Mutating a minibinder against a protein adenylyltransferase

A phenylalanine stands out on one helix of this protein adenylyltransferase, with other aromatic side chains beside it and both charged and hydrophobic patches nearby. The binder facing it is a three-helix minibinder of 85 residues. Every structure and binding effect described here is computed, not measured.

Target sequence: MEDMNKIIKILEEHMEELKKKYHVKELRLFGSFVRGEQRKKSDVDVLVEFEQPIGFFKFLELEEYLSKLLGIRVDLVSKKALKPRIGKHILKEAVRI

Starting binder: QMSKEAREEIRDWMNEVKEKLKQTENFTEESEGGVILSQLEDLFEKLVNFDEDDDEDYLEKMKGIKNKMKKILKLVFKILKKLKQ

Modelled complex:
């Protein structure tokens, strides 16, 4: 929980830039960090919703930016790309920033 | 499933890279640039045609494809940078 709270705080502090530069509407955390199952080398799973499409290369740029910002490898997943079954499970556990 | 706009963006970019590589003195299908471009095209087709019914593994497989693509992109950019004279 301490590591997750630190991640949340950093993301909150940078939300304005994320919205302006990357058209982010909403970020959520999910996966092992939310369940408290993370290991030293675990990725941080981040679910993103965009105000408008940003394109493939900008999406990869955002993922790298978040990784640098947090100092942890980020696995960025678009909400629009979620399949219904796994998306239902992810949204149940996801923590909104 | 990748959007139509994202697929067009990648295809346009790949065509641009291919044209730049063809302008080099040493470009062939067997050259470093040719092999790397072929690998990128294969990964792109996998990403475009990705339709996995197994929801438990879906995200991990997408992550794998994405991570491989990021590595190949770094190699492409490195090669393009070497072509600057």
């Amino acid at each position: 929980m301490e590591d997750m709270n630190k991640i949340i705080k950093i993301l909150e502090e940078h939300m304005e830039e994320l919205k302006k530069k990357y058209h982010v509407k909403e970020l959520r955390l999910f996966g092992s960090f939310v369940r408290g199952e993370q290991r030293k080398k675990s990725d941080v799973d981040v679910l993103v919703e965009f105000e408008q499409p940003i394109g493939f290369f900008k999406f990869l740029e955002l993922e790298e930016y978040l990784s640098k910002l947090l100092g942890i490898r980020v696995d960025l997943v678009s909400k629009k790309a979620l399949k219904p079954r796994i998306g239902k499970h992810i949204l149940k556990e996801a923590v909104r920033i | 499933q990748m959007s139509k706009e994202a697929r067009e963006e990648i295809r346009d970019w790949m065509n641009e890279v291919k044209e730049k590589l063809k302008q080099t003195e040493n470009f062939t299908e067997e050259s470093e640039g040719g092999v790397i471009l072929s690998q990128l095209e294969d990964l792109f087709e996998k990403l475009v045609n990705f339709d996995e019914d197994d929801d438990e593994d879906y995200l991990e497989k997408m992550k794998g494809i994405k991570n491989k693509m990021k590595k190949i992109l770094k190699l492409v950019f490195k090669i393009l940078k070497k072509l600057k004279q």

Mutations are always in the binder, and residues belong to it unless assigned to the target. The starting binder is initially the best design so far.

Following Glu9→Leu + Ile10→Val + Glu16→Gln + Lys82→Arg, how does the binder compare with the start? In the first helix, Glu9 lies against target Gly55 and Phe57 and hydrogen-bonds to the backbone of target Phe56, a residue Ile10 also touches; the other two make no lasting contact. The variant is predicted to bind worse. It shifts, leaving Leu9 grazing target Pro53 and Val10 out of contact, though no single mutation can be blamed.

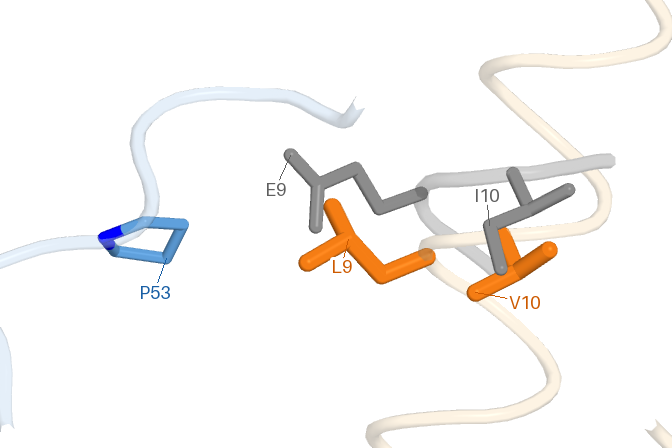
Glu9→Leu + Ile10→Val with target Pro53, showing old side chains in gray, new ones in orange and target residues in blue. Only one of the repeated predictions is pictured each time, with dashes for its possible hydrogen bonds; the text goes by what most predictions agree on, which may be fewer bonds.

Does the Ala6→Gln + Asp55→Asn + Glu56→Leu + Lys66→Glu variant hold on more tightly? The first three residues only brush the target, while Lys66, in the third helix, forms salt bridges with target Glu63 and Asp75 and hydrogen-bonds to the backbone of target Leu76. Seemingly not; its predicted grip loosens greatly, and no reliable placement emerges. Putting an acid between two acids is a plausible cause.

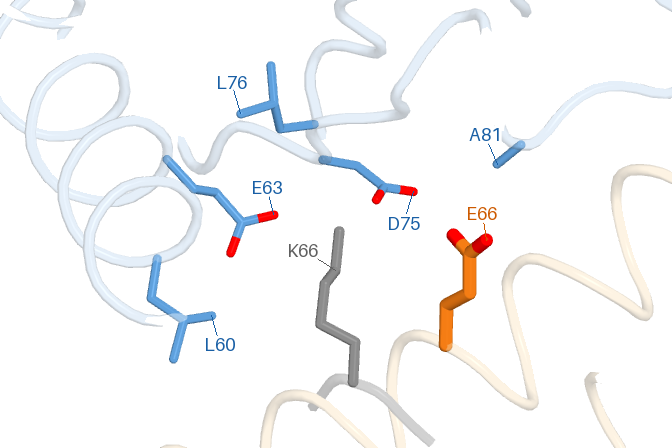
Lys66→Glu with target Leu60, Glu63, Asp75 and Leu76.

Would Glu9→Ile + Tyr58→Ile + Leu59→Trp + Lys66→Leu be preferred for engaging the target? Besides Glu9 and Lys66, this replaces Tyr58, which hydrogen-bonds to the backbone of target Ala81, and Leu59, which rests on target Val77 and Ile86. No, the start is predicted to bind far better. The variant finds no convincing position, perhaps because polar bonds vanish while tryptophan crowds a leucine's space.

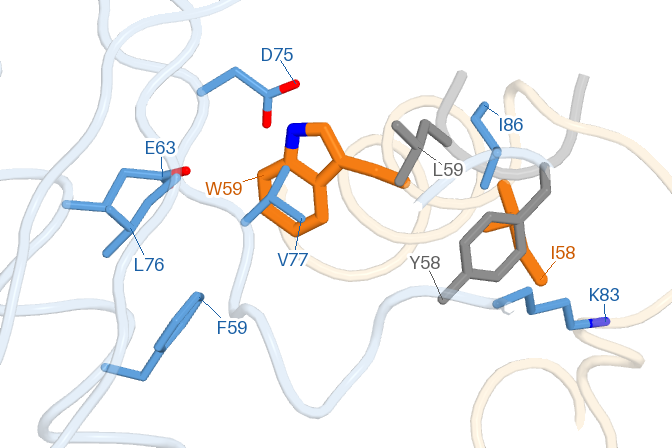
Leu59→Trp + Tyr58→Ile with target Val77, Lys83 and Ile86.

Is Glu56→Val + Tyr58→Ala + Met69→Gln predicted to be the better binder? Along the third helix, Glu56 skims target Arg85 and Ile86, Tyr58 leans on target Lys83, and Met69 meets target Phe56. No, it is predicted to be far worse, with no dependable complex. Losing the tyrosine ring or placing a polar amide against phenylalanine could each contribute.

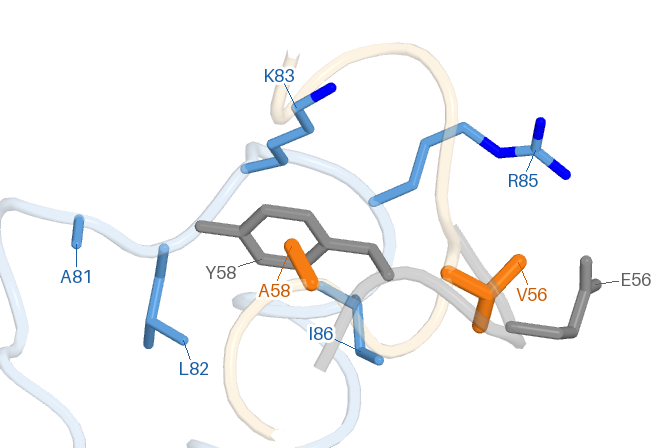
Tyr58→Ala + Glu56→Val with target Ala81, Lys83, Arg85 and Ile86.

After Ile10→Tyr + Asp51→Arg + Asp55→Tyr + Lys66→Asn, how does binding compare? Ile10 touches target Phe56, Asp51 in a loop pairs with target Lys83, Asp55 grazes target Arg85 and Ile86, and Lys66 bridges the target's acids. Predicted binding is far worse, and the binder's position becomes uncertain. Broken charge pairs and added aromatic bulk are both possible reasons.

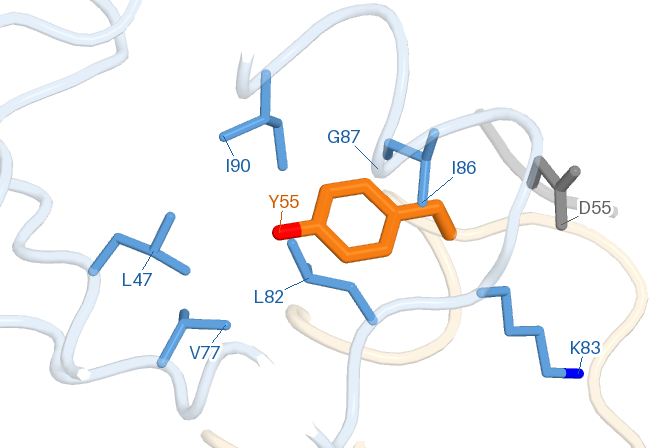
Asp55→Tyr with target Leu82, Lys83, Ile86 and Ile90.

Does the Glu52→Asp variant grip more tightly? Glu52, in the same loop, makes a backbone hydrogen bond to target Lys83. Seemingly not; the modelled grip stays similar. Asp52 keeps the bond, which presumably depends little on side-chain length. Elsewhere, Lys63 trades target Asp43 for Asp45, and Lys66 loses its salt bridge to target Asp75.

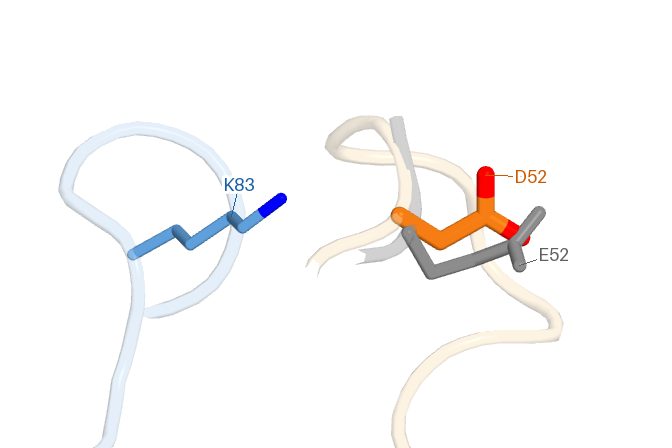
Glu52→Asp with target Lys83.

Would Lys63→Glu + Lys70→Met + Leu73→Glu be preferred over the best design so far? On the third helix, Lys63 pairs with target Asp43, Lys70 pairs with target Glu63, and Leu73 covers target Phe57. No, computed binding is far worse, with no trustworthy arrangement. The variant probably suffers from facing acidic and aromatic surfaces with fewer positive charges and new negative ones.

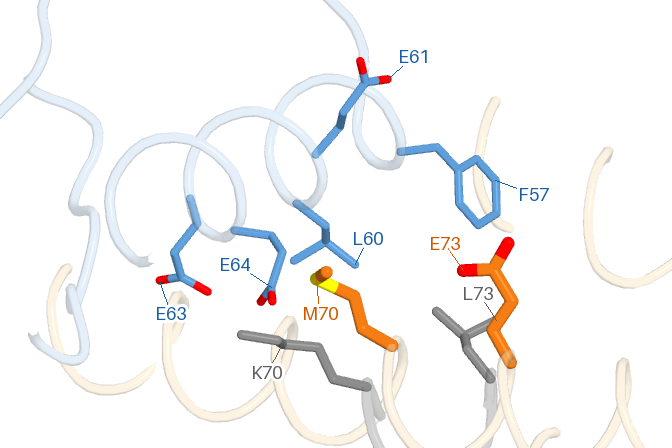
Lys70→Met + Leu73→Glu with target Phe57, Leu60 and Glu63.

Is Leu59→Asp + Lys66→Thr + Met69→Leu predicted to bind better? Leu59 sits on target Val77 and Ile86, Lys66 between target Glu63 and Asp75, and Met69 on target Phe56. No, it is predicted to be far worse and cannot be placed reliably. Burying aspartate among hydrophobic residues is likely costly, as is giving up the lysine's salt bridges.

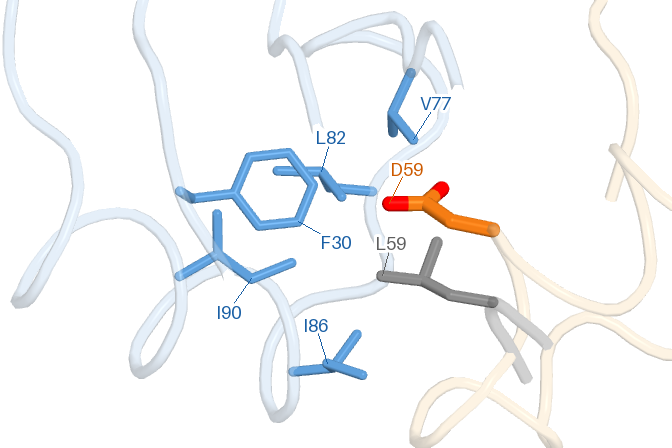
Leu59→Asp with target Val77, Ile86 and Ile90.

Following Glu9→Ser, which shortens the side chain lying along target Gly55, Phe56 and Phe57, how does the binder compare? It is predicted to bind comparably. The binder shifts, Ser9 brushes target Lys80, and Trp13 leaves target Phe57 to hydrogen-bond to the backbone of target Ile54. The new contacts may offset those lost.

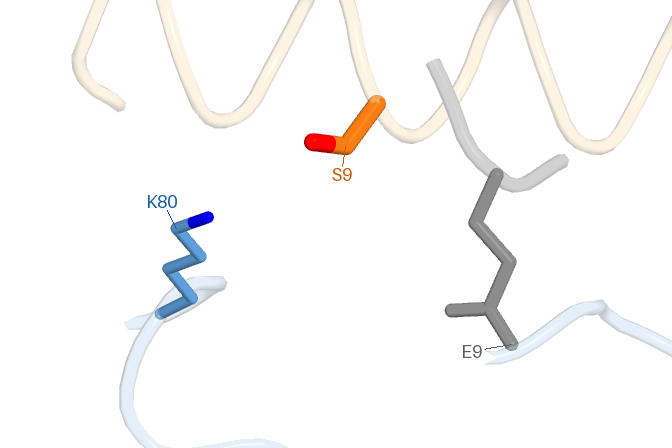
Glu9→Ser with target Lys80.

Does Glu52→Tyr, at the loop position bonded to target Lys83, tighten the hold? Seemingly not; the predicted hold is about the same, although Ile10 now reaches target Phe57 and Lys70 pairs with target Glu64. The backbone hydrogen bond survives again, which may explain why such different side chains are tolerated.

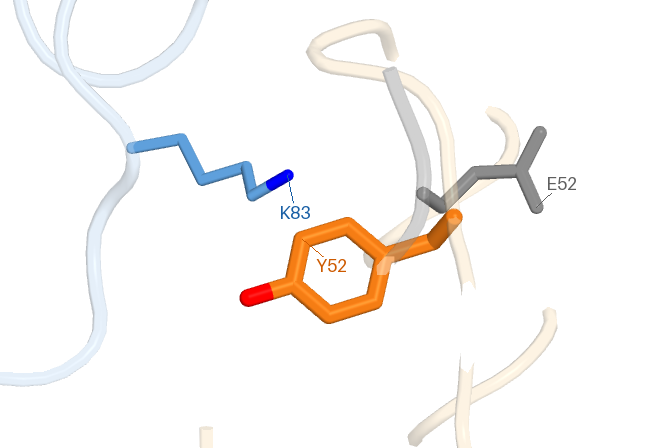
Glu52→Tyr with target Lys83.

Would Glu9→Asp, which shortens the acid bonded to the backbone of target Phe56, be preferred? No; neither design is predicted to bind better. The binder shifts and Asp9 forms a salt bridge with target Lys80, while Ile10 and Trp13 lose their respective contacts with target Phe56 and Phe57. The exchange appears roughly even.

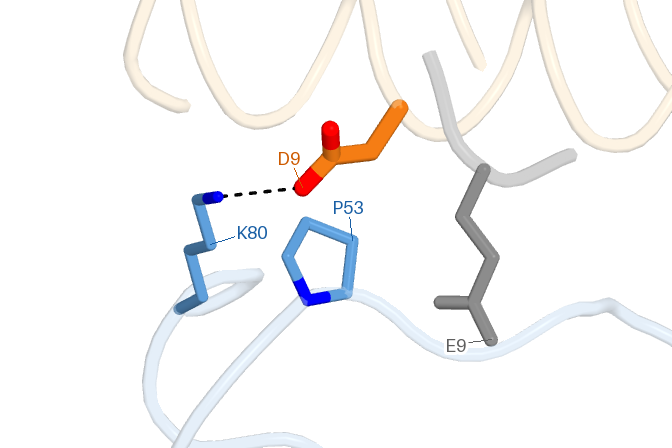
Glu9→Asp with target Pro53 and Lys80.

Is Glu9→Asp + Glu56→Asp + Lys70→Leu predicted to be the better binder? Beyond the Glu9 contacts, Glu56 skims target Arg85 and Ile86, and Lys70 lies on target Leu60 while pairing with target Glu63. No, it is predicted to be worse. Asp9 again finds target Lys80, but Asp56 loses touch and Leu70 only grazes the lysine's former partners. Since Glu9→Asp alone is neutral, the added mutations are implicated, plausibly through the lost salt bridge.

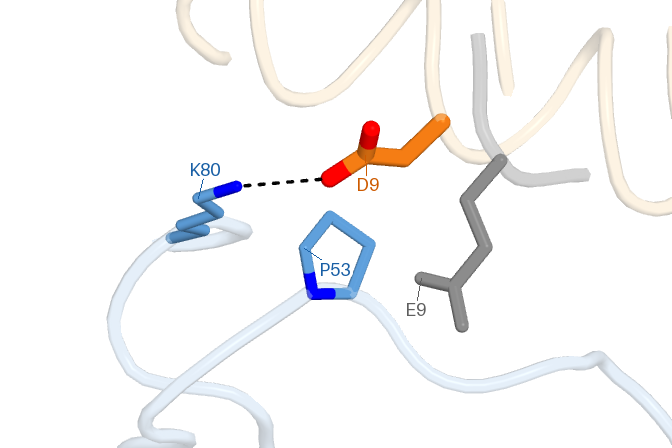
Glu9→Asp in the combined variant, with target Pro53 and Lys80.

With Glu9→Leu alone replacing the acid beside target Gly55, Phe56 and Phe57, how does binding compare? It is predicted to be better, and this becomes the best design so far. The binder shifts, Leu9 settles on target Lys80 and Ala81, and Trp13 moves from target Phe57 to Phe56 and Phe59. Leucine seems to supply hydrophobic packing that serine and aspartate cannot. The first variant also contains Leu9, so its setback likely involves the accompanying mutations.

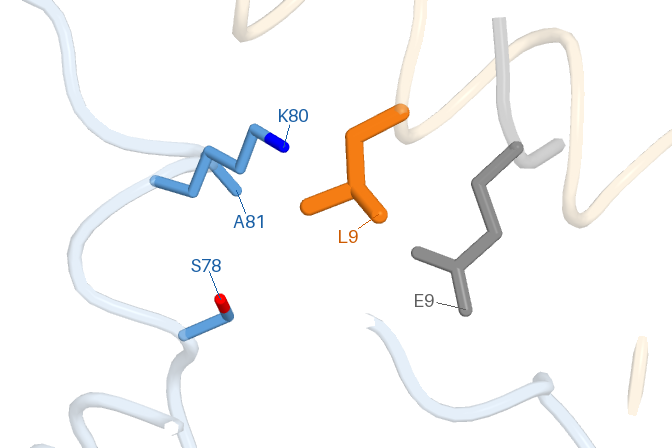
Glu9→Leu with target Ser78, Lys80 and Ala81.

Does adding Gln1→Val + Glu52→Leu + Leu59→Ala + Lys70→Ile strengthen the grip? Gln1 brushes target Lys83, Glu52 bonds to it, Leu59 now rests on target Ile86 and Ile90, and Lys70 still pairs with target Glu63. Seemingly not; the computed grip weakens sharply, leaving no credible placement. Alanine may underfill the hydrophobic patch, and isoleucine cannot keep the salt bridge.

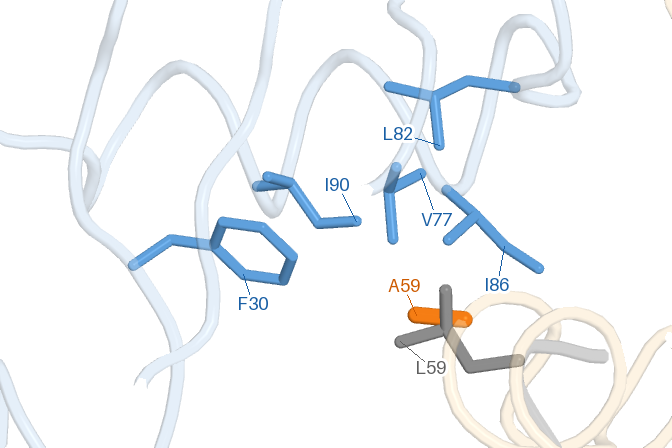
Leu59→Ala with target Val77, Ile86 and Ile90.

Would Gln1→Ser + Thr28→Ser + Phe50→His + Lys63→Arg be preferred? Gln1 and Phe50 lightly touch target Lys83, Thr28 has no lasting contact, and Lys63 now bridges target Asp45 and Asp75. Yes, it is predicted to bind better, and all four mutations carry forward. His50 lies more closely against target Lys83, and Arg63 keeps the salt bridges. Either might help, but neither is tested alone.

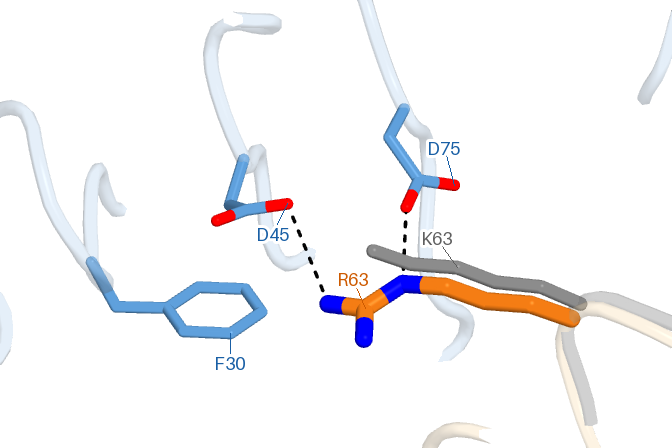
Lys63→Arg with target Phe30, Asp45 and Asp75.

Is Trp13→Phe + Lys20→His + Asp55→Glu + Leu59→Ala predicted to improve on that design? Trp13 hydrogen-bonds to the backbone of target Ile54 and nestles against target Phe56 and Phe59. Lys20 touches target Phe57, Asp55 meets target Ile86 and His89, and Leu59 touches target Ile90. No, it is predicted to be far worse, without a settled position. Phenylalanine lacks tryptophan's hydrogen-bond donor and alanine lacks leucine's reach, so either could be responsible.

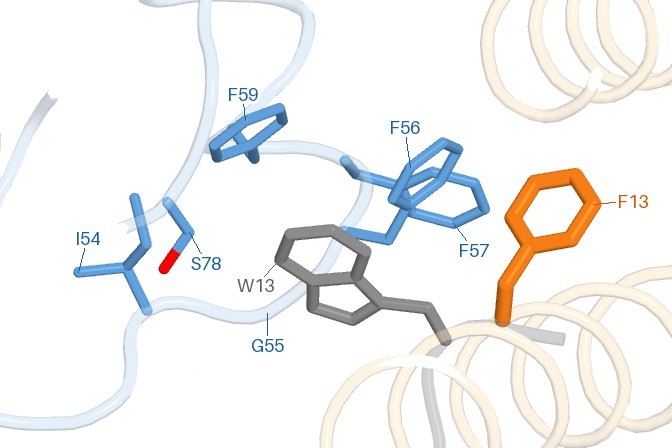
Trp13→Phe with target Ile54, Phe56 and Phe59.

Following Glu29→Gly + Val35→Glu + Asp55→Glu, how does the binder compare? Only Asp55 steadily contacts the target, lying on its Ile86 and hydrogen-bonding to its His89. The variant is predicted to bind better and becomes the best design so far. Glu55 stretches across target Ile86 and Ile90, and His50 gains a backbone hydrogen bond to target Lys83. Yet Glu55 also approaches the like-charged target Glu93, so the contacts explain the gain only partly, and the other mutations may contribute.

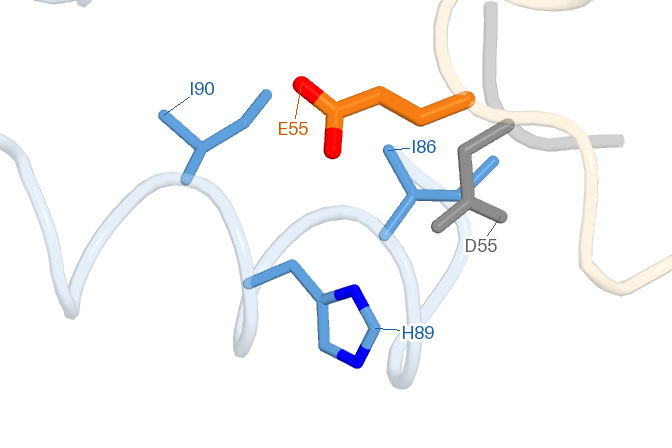
Asp55→Glu with target Ile86, His89 and Ile90.

Does the Trp13→Gln variant hold on more tightly? Trp13 spans target Gly55, Phe56 and Phe59 while bonding to the backbone of target Ile54. Seemingly not; its predicted grip loosens greatly. Gln13 touches target Gly55, Phe56 and Phe57 but loses the hydrogen bond and target Phe59, while Leu9 leaves target Lys80 and Ala81. This single mutation suggests that the large indole ring anchors the first helix.

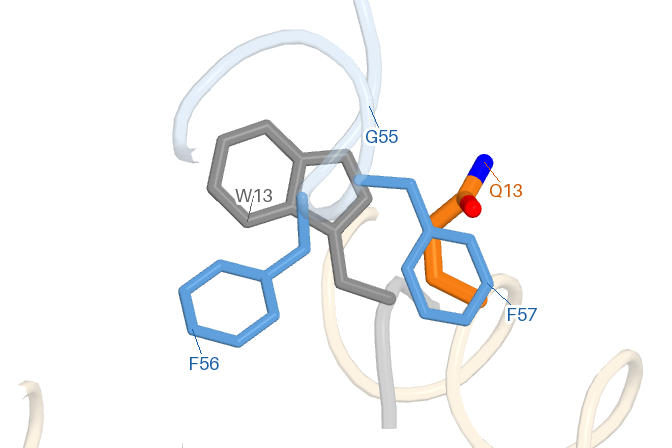
Trp13→Gln with target Gly55, Phe56 and Phe57.

Which design comes out best overall? It carries Gln1→Ser + Glu9→Leu + Thr28→Ser + Glu29→Gly + Val35→Glu + Phe50→His + Asp55→Glu + Lys63→Arg. It is predicted to bind far better than the start, with a confidently modelled interface.

Final binder: SMSKEARELIRDWMNEVKEKLKQTENFSGESEGGEILSQLEDLFEKLVNHDEDDEEDYLEKMRGIKNKMKKILKLVFKILKKLKQ

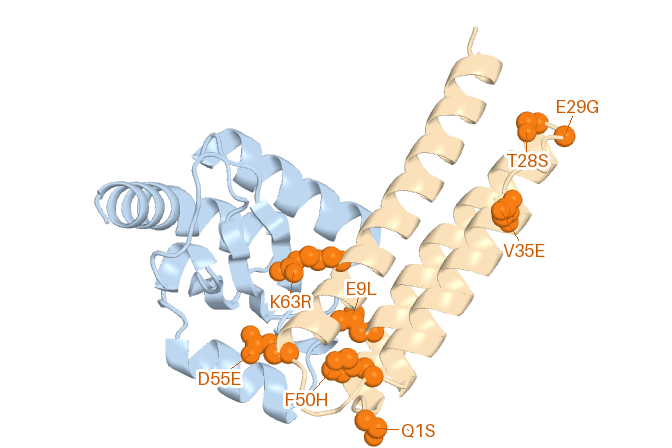
The whole final complex, with the target pale blue, the binder pale orange and side chains that differ from the start as orange spheres.

What does this target want from a binder? The predictions favor hydrophobic cover for target Phe56, Phe57 and Phe59, supplied by Trp13 with Val17, Met69 and Leu73. Tryptophan at position 13 and leucine at position 9, the latter against target Lys80 and Ala81, have the clearest support, because single mutations test them.

From combined mutations, and so less certainly, the predictions favor positive side chains at 63, 66 and 70, facing target Asp45, Asp75 and Glu63. They also favor Leu59 and the long side chain of Glu55 on the patch around target Ile86 and Ile90, with Tyr58 and His50 beside target Lys83. Position 52, which bonds through its backbone, accepts aspartate or tyrosine. The changes to avoid, by these predictions, are replacing Trp13, shrinking Tyr58 or Leu59, swapping hydrophobic contacts for polar ones, and stripping positive charge from the binding face of the third helix.